A pocket lined with tryptophans poses a chemical problem: a binder must cover its greasy aromatic faces while satisfying the polar backbone and acidic side chains around it. The target here was a CULT domain-containing protein from Filarioidea, and the binder was a nanobody, numbered sequentially along its chain. All structures and binding outcomes were computed, not measured.

Target sequence: MLVGGARSGSWSGSRAKGGDVVSSNILIDIQVYHRYMYLLWLMCYVVLTVPAGSMTLLCRNCGHSIVKGSALTNEKSAKAIRSYNMSILGRNQLVQVFENAVPEKFDVITASTAELELTGKSHIADTWWPNYEWTVCICPRCGFHLGWSFQSGNIQAKVHKSFVGLVLDYLISEGYVNVMTWVPQFGDG

Starting nanobody: QVQLQESGGGVVGPGGSLRLACAFSGRLSSNYRMAWFRQTPGEERDFVAAIDWSGSRTSYGDFVEGRFTITRDNAKNTVNLQMNFLKPEDTADYYCAAADQYSPSGSPRYWGQGTQVTVSS

Backbone model:
Amino acid sequence: MLVGGARSGSWSGSRAKGGDVVSSNILIDIQVYHRYMYLLWLMCYVVLTVPAGSMTLLCRNCGHSIVKGSALTNEKSAKAIRSYNMSILGRNQLVQVFENAVPEKFDVITASTAELELTGKSHIADTWWPNYEWTVCICPRCGFHLGWSFQSGNIQAKVHKSFVGLVLDYLISEGYVNVMTWVPQFGDG
Amino acid sequence: QVQLQESGGGVVGPGGSLRLACAFSGRLSSNYRMAWFRQTPGEERDFVAAIDWSGSRTSYGDFVEGRFTITRDNAKNTVNLQMNFLKPEDTADYYCAAADQYSPSGSPRYWGQGTQVTVSS
Repeated sequence: MLVGGARSGSWSGSRAKGGDVVSSNILIDIQVYHRYMYLLWLMCYVVLTVPAGSMTLLCRNCGHSIVKGSALTNEKSAKAIRSYNMSILGRNQLVQVFENAVPEKFDVITASTAELELTGKSHIADTWWPNYEWTVCICPRCGFHLGWSFQSGNIQAKVHKSFVGLVLDYLISEGYVNVMTWVPQFGDG
Repeated sequence: QVQLQESGGGVVGPGGSLRLACAFSGRLSSNYRMAWFRQTPGEERDFVAAIDWSGSRTSYGDFVEGRFTITRDNAKNTVNLQMNFLKPEDTADYYCAAADQYSPSGSPRYWGQGTQVTVSS
């Protein structure tokens, strides 16, 4: 009979179920403990053998390496409708949310450089970063749209600045892919 | 040069229906989404509806509440907005627009001249 009483209902405290459950729990706890410790050992081993500084974000469509964690930057824009911080490749990274005119929302991160192919001409029209020209960027392997290159048009300041904006949902971390092939996913996304 | 021209605006009683059409000419790539916006004097334009090049993905502003339907006819280069159960609050200038889905900008690239919709008793 299904017993719902372990949570909020009354248990019959006079039954011997407690004794049988304790005996079964001891054996189950030992087996679960051994398996749990083995899984923890595997996770520790995997973490120790993967250098954090070498990890990259990959194109979610084809797996091509796009950007190293060391290239990630925090180029702020007043046009973002909201922002939040997220751990990306072990770095605390600003993620900014924008809405285009379609409308469609994008969670965008920035980088100083990335392995991207620029497509088409640069444009000056209104953008999320004013006073920057922009060009569409695609994955050089599969052609999937990943973001934009932005370049400053302000020659008078004698500061030539460029960066890329990348759509976070179009990328996947190299470490996440490696863990998926060896261990169950732990649910934090 | 891309040009957008709205038609079908007019005066209608509450609960009535209107069908707006937007004819577009010139070259628009499949990157573009077609959309409707509306504006009352002194206010910013409000998003009404959008449809992708294939016609399979649509979106609507919250105030639409299932009353409007956007469709497109690629053979005629038109986008239509069927507006049902119109309320006085729907009185506005309605604008057709085209937005490049890859542009990192909150503004559509192309706008029509607008067509007036008036819902009055």

The nanobody's CDR3 loop initially placed Pro104 against target Thr127, Trp128, Trp134, Trp148 and Phe150. Each mutant was built on and compared with the incumbent, the best design so far. Below, residues belong to the nanobody unless marked as the target's.

## Mutant 1

Changing arginine 33 to glutamate, proline 104 to leucine and serine 107 to proline gave far lower predicted affinity. Arg33 in CDR1 had rested on target Val102, Pro104 had occupied the pocket, and Ser107 had grazed target Ala101. No reliable complex emerged, leaving the responsible substitution unidentified.

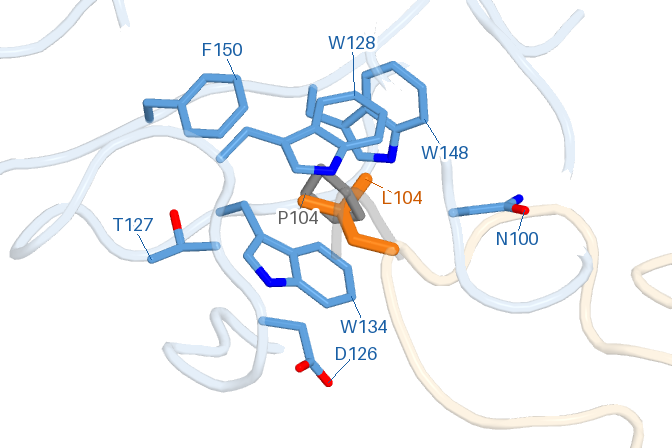
Proline 104 to leucine near target Trp128, Trp134 and Trp148, with the old side chain gray, the new orange and target residues blue. Each close-up shows one of several predicted models, with close polar atoms joined by dashes; the text counts only contacts that most of the models share.

## Mutant 2

With alanine 99 to leucine and proline 108 to serine, the nanobody was predicted to bind much more weakly. Both original CDR3 residues had leaned on target Ala101, and Ala99 also on target Val102. The mutant's placement was uncertain; crowding by leucine or a looser loop might have contributed.

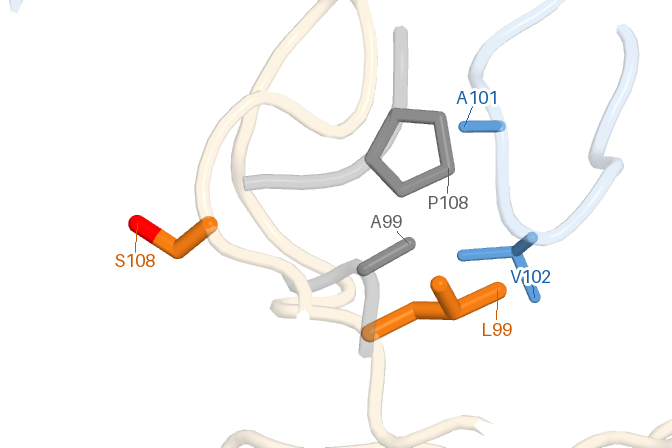
Alanine 99 to leucine and proline 108 to serine, with target Ala101 and Val102.

## Mutant 3

Aspartate 100 to glutamate plus serine 107 to lysine was strongly disfavored by the calculation. Asp100 had made no persistent target contact and Ser107 almost none, so lost contacts could not explain why no dependable binding geometry was found.

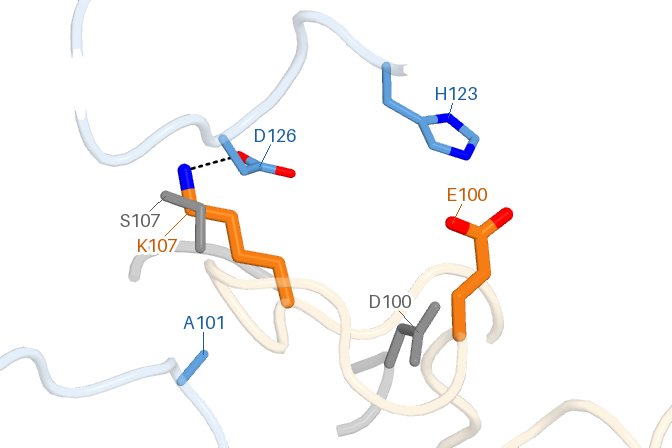
Aspartate 100 to glutamate and serine 107 to lysine, with target Ala101, His123 and Asp126.

## Mutant 4

After tyrosine 102 to tryptophan and serine 105 to arginine, predicted affinity was lower. Trp102 preserved tyrosine's packing on target His145 and its backbone hydrogen bond to target Trp148. Arg105 kept the backbone pairing with target Ala101 but traded serine's hydrogen bond to the target Asp126 backbone for contact with target Trp134. Its bulk may have fitted poorly beside the pocket.

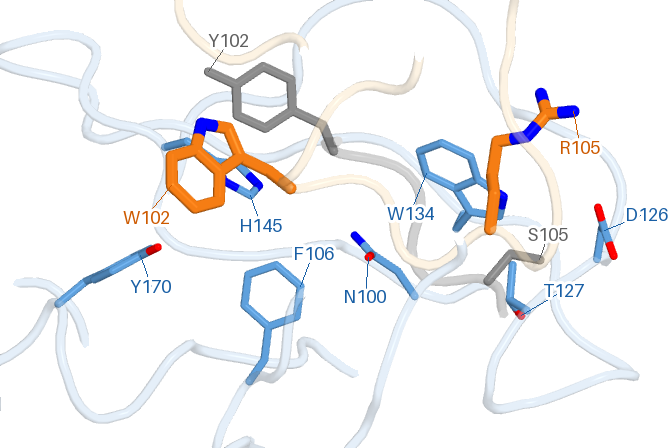
Tyrosine 102 to tryptophan and serine 105 to arginine, with target Asp126, Trp134 and His145.

## Mutant 5

Combining glutamine 101 to proline, tyrosine 102 to aspartate and proline 108 to threonine lowered predicted affinity sharply. The original residues had engaged target Asn100, His145 and Ala101, respectively; the mutant could not be placed reliably. Proline lacks an amide hydrogen and restricts the chain, which may have upset the backbone hydrogen bond from position 101 to target Asn100.

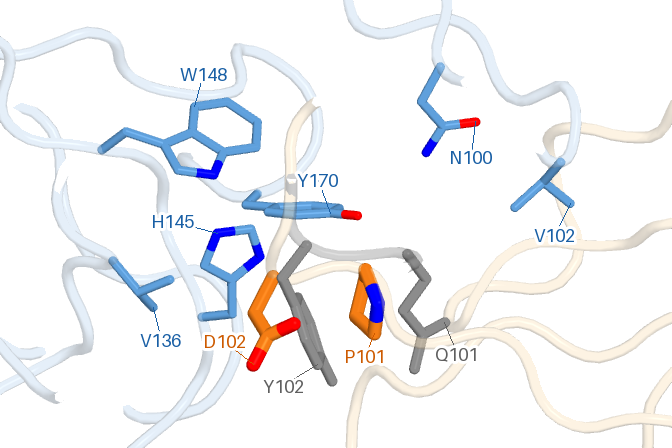
Glutamine 101 to proline and tyrosine 102 to aspartate, with target Asn100, His145 and Trp148.

## Mutant 6

The mutant carrying serine 105 to aspartate and serine 107 to threonine was predicted to bind far more weakly. Its binding mode was unresolved. Ser105 had bonded to the backbone of target Asp126, where an added carboxylate could plausibly have been repelled.

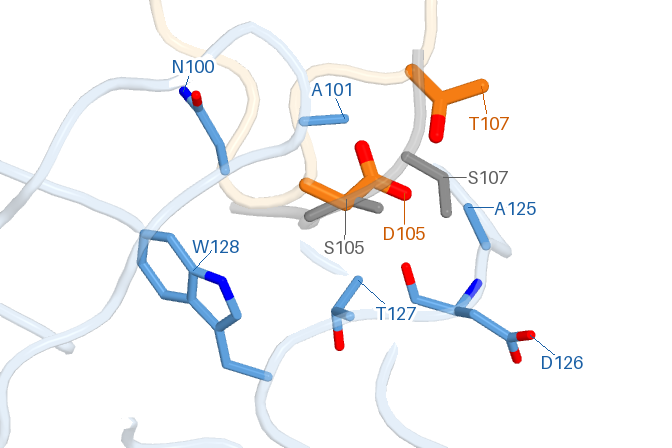
Serine 105 to aspartate and serine 107 to threonine, with target Ala101, Asp126 and Trp128.

## Mutant 7

Proline 104 to serine, paired with serine 107 to asparagine, was heavily disfavored by the calculation. No credible complex formed. A small, polar serine presumably replaced proline's ring poorly among the target's aromatic side chains, although Asn107 could not be excluded as a cause.

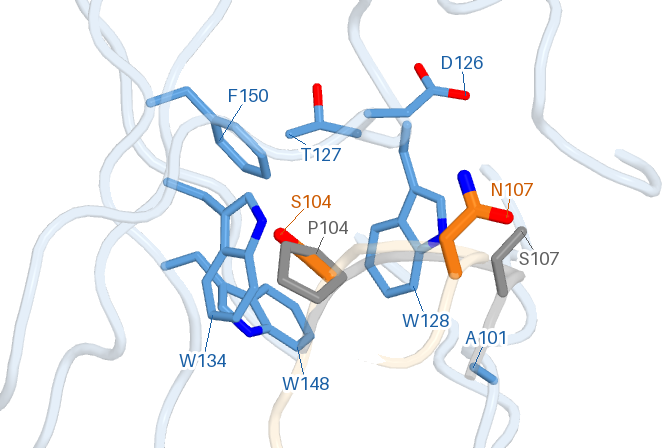
Proline 104 to serine and serine 107 to asparagine, with target Ala101, Trp128, Trp134 and Trp148.

## Mutant 8

With serine 103 to histidine and serine 105 to glycine, predicted affinity was higher, and this mutant became the incumbent. His103 still lay against target Trp134 and took over the hydrogen bond to the target Asp126 backbone from Ser105. Gly105 retained backbone pairing with target Ala101, while Tyr102 gained contact with target Val136. The substitutions may have cooperated, glycine making room as histidine supplied the bond.

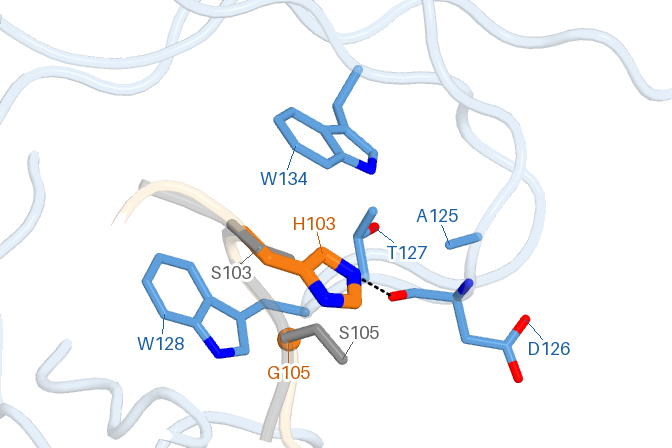
Serine 103 to histidine and serine 105 to glycine, with target Asp126 and Trp134.

## Mutant 9

Adding serine 30 to arginine and alanine 50 to tryptophan gave a nanobody predicted to bind more tightly, the next incumbent. Position 30 in CDR1 had no lasting target contact either way. In CDR2, Ala50 had hardly reached target Val102, whereas Trp50 covered it and hydrogen-bonded to the target Pro103 backbone. Arg33 gained a salt bridge to target Glu104, and Gly105 lost its backbone bond. Tryptophan seemed the likelier contributor but was not tested alone.

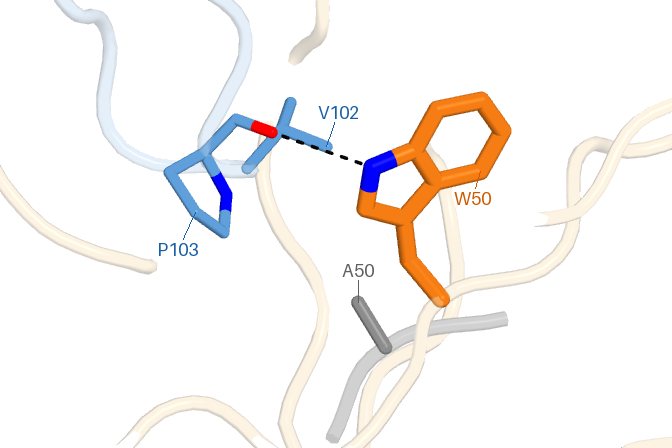
Alanine 50 to tryptophan, with target Val102 and Pro103.

## Mutant 10

Tyrosine 102 to serine, histidine 103 to tyrosine and serine 107 to threonine together lowered predicted affinity. Ser102 kept the same partners, and Thr107 remained peripheral. Tyr103 touched target Trp134 without histidine's bond to target Asp126. Although Trp50 gained contact with target Glu104, Pro104 lost target Thr127 and Phe150, suggesting a less well seated loop.

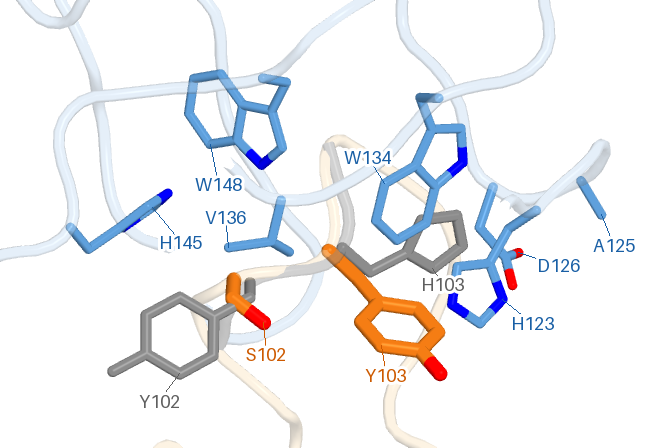
Tyrosine 102 to serine and histidine 103 to tyrosine, with target Asp126, Trp134 and His145.

## Mutant 11

For glutamine 101 to glutamate with proline 104 to methionine, predicted affinity was much lower. Glu101 maintained the backbone bond to target Asn100. Met104 touched the same pocket residues as proline but lost the backbone hydrogen bond with target Trp128, suggesting that filling the pocket was insufficient without the proper backbone geometry. Ala99 also left target Ala101, and His103 switched from the target Asp126 backbone to its side chain.

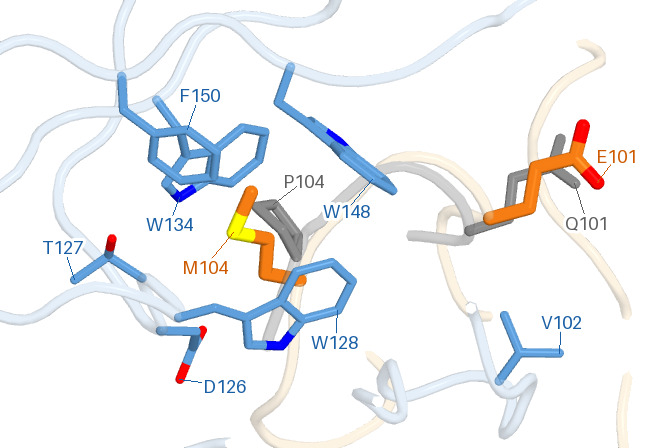
Glutamine 101 to glutamate and proline 104 to methionine, with target Val102, Trp128, Trp134 and Trp148.

## Mutant 12

Tyrosine 102 to aspartate alongside glycine 105 to serine was strongly disfavored by the calculation. Asp102 retained contacts with target Val136 and Trp148 but lost target His145, and burying its charge was probably costly. Ser105 pressed on target Thr127, where glycine had only brushed neighboring residues, and did not recover its original hydrogen bonds.

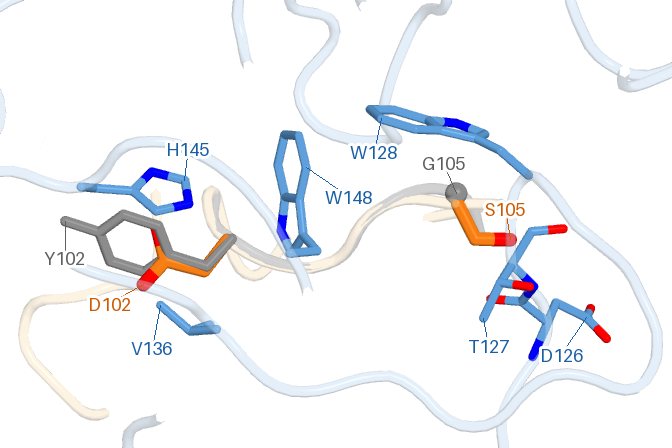
Tyrosine 102 to aspartate and glycine 105 to serine, with target Thr127, Val136 and His145.

## Mutant 13

Tyrosine 102 to methionine and serine 107 to arginine left predicted affinity essentially unchanged, and the incumbent stayed. Met102 reproduced tyrosine's contacts, suggesting that a nonaromatic hydrophobic chain could serve; Arg107 remained marginal. New packing around target Pro103 and Glu104 may have offset losses at target Ala101, Asp126 and Thr127.

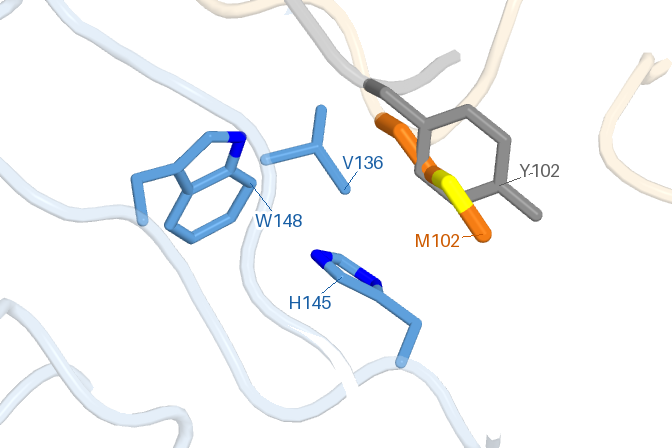
Tyrosine 102 to methionine, with target Val136, His145 and Trp148.

## Mutant 14

On changing proline 104 to phenylalanine and glycine 106 to serine, the nanobody was predicted to bind far more weakly. No trustworthy arrangement was obtained. Phenylalanine may have been too large for proline's pocket, while serine could have constrained the loop where Gly106 had skimmed target Ala101 and Asp126.

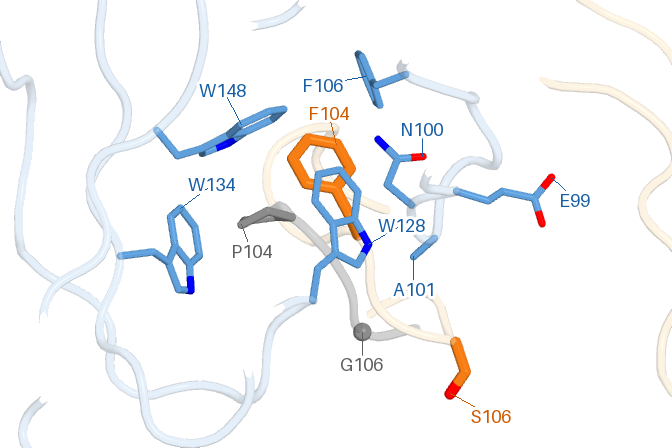
Proline 104 to phenylalanine and glycine 106 to serine, laid onto the earlier design's pose, with target Ala101, Trp128, Trp134 and Trp148.

## Mutant 15

Returning tryptophan 50 to alanine while changing histidine 103 to valine made little difference to predicted affinity, so the incumbent was kept. Ala50 gave up tryptophan's packing and hydrogen bond, Val103 contacted target Trp134 without bonding to target Asp126, and Tyr102 lost target Val136. The contacts did not explain this tolerance, which implied that neither Trp50 nor His103 was indispensable.

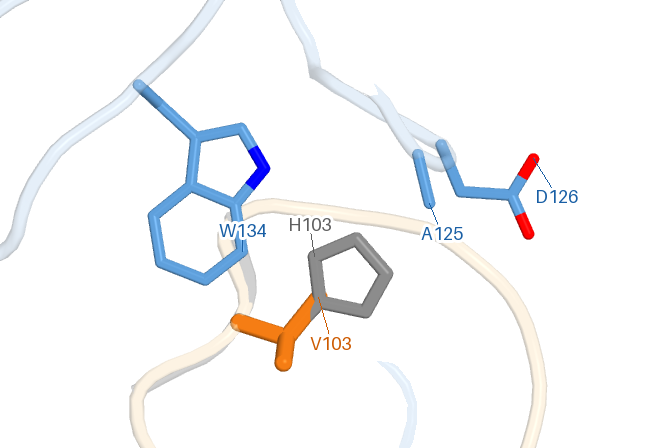
Histidine 103 to valine, with target Ala125, Asp126 and Trp134.

## Mutant 16

Glutamine 101 to glutamate, histidine 103 to tyrosine and proline 108 to histidine were jointly favored by the calculation, replacing the incumbent. Glu101 kept its backbone bond to target Asn100. Tyr103 preserved histidine's interactions and added packing on target Asp126. His108 touched the target only lightly, but Arg109 now packed on and hydrogen-bonded to target Ala101, and Gly105 regained its backbone pairing there. Removing proline may have let the loop resettle. Glu101 and Tyr103 had both appeared in disfavored mutants, so context evidently mattered.

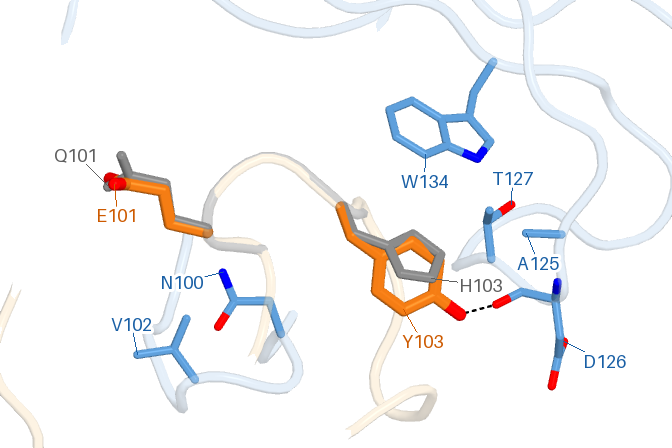
Glutamine 101 to glutamate and histidine 103 to tyrosine, with target Asn100, Asp126 and Trp134.

## The resulting design

Mutant 16 was the best overall, with a confidently modelled interface and far higher predicted affinity than the start. It carried Arg30, Trp50, Glu101, Tyr103, Gly105 and His108.

Final nanobody: QVQLQESGGGVVGPGGSLRLACAFSGRLSRNYRMAWFRQTPGEERDFVAWIDWSGSRTSYGDFVEGRFTITRDNAKNTVNLQMNFLKPEDTADYYCAAADEYYPGGSHRYWGQGTQVTVSS

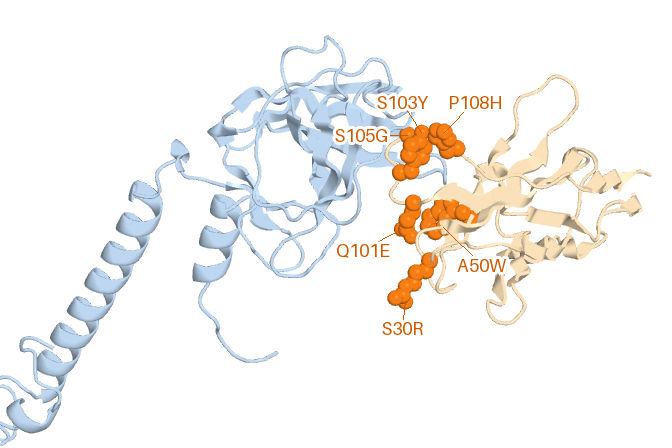
The final complex, with the target pale blue, the nanobody pale orange and side chains that differ from the start as orange spheres.

## What the predictions favored

The predictions favored a compact, rigid Pro104 in the target's aromatic pocket, paired through its backbone with target Trp128. Every mutant replacing it fared far worse, though each carried other substitutions. Around it, the preferred pattern was tyrosine or methionine at 102 against target His145, a hydrogen-bonding ring at 103 between target Trp134 and Asp126, and glycine at 105.

Along the target loop from Asn100 to Glu104, the favored design used hydrogen bonds from Glu101, Gly105 and Arg109, packing from Phe47, Trp50 and Ala99, and salt bridges from Arg33 and Arg57 to target Glu104. Position 107 offered little contact. The calculations argued against combinations that replaced Pro104, put aspartate at 102, enlarged Ala99, or introduced bulk or charge at 105.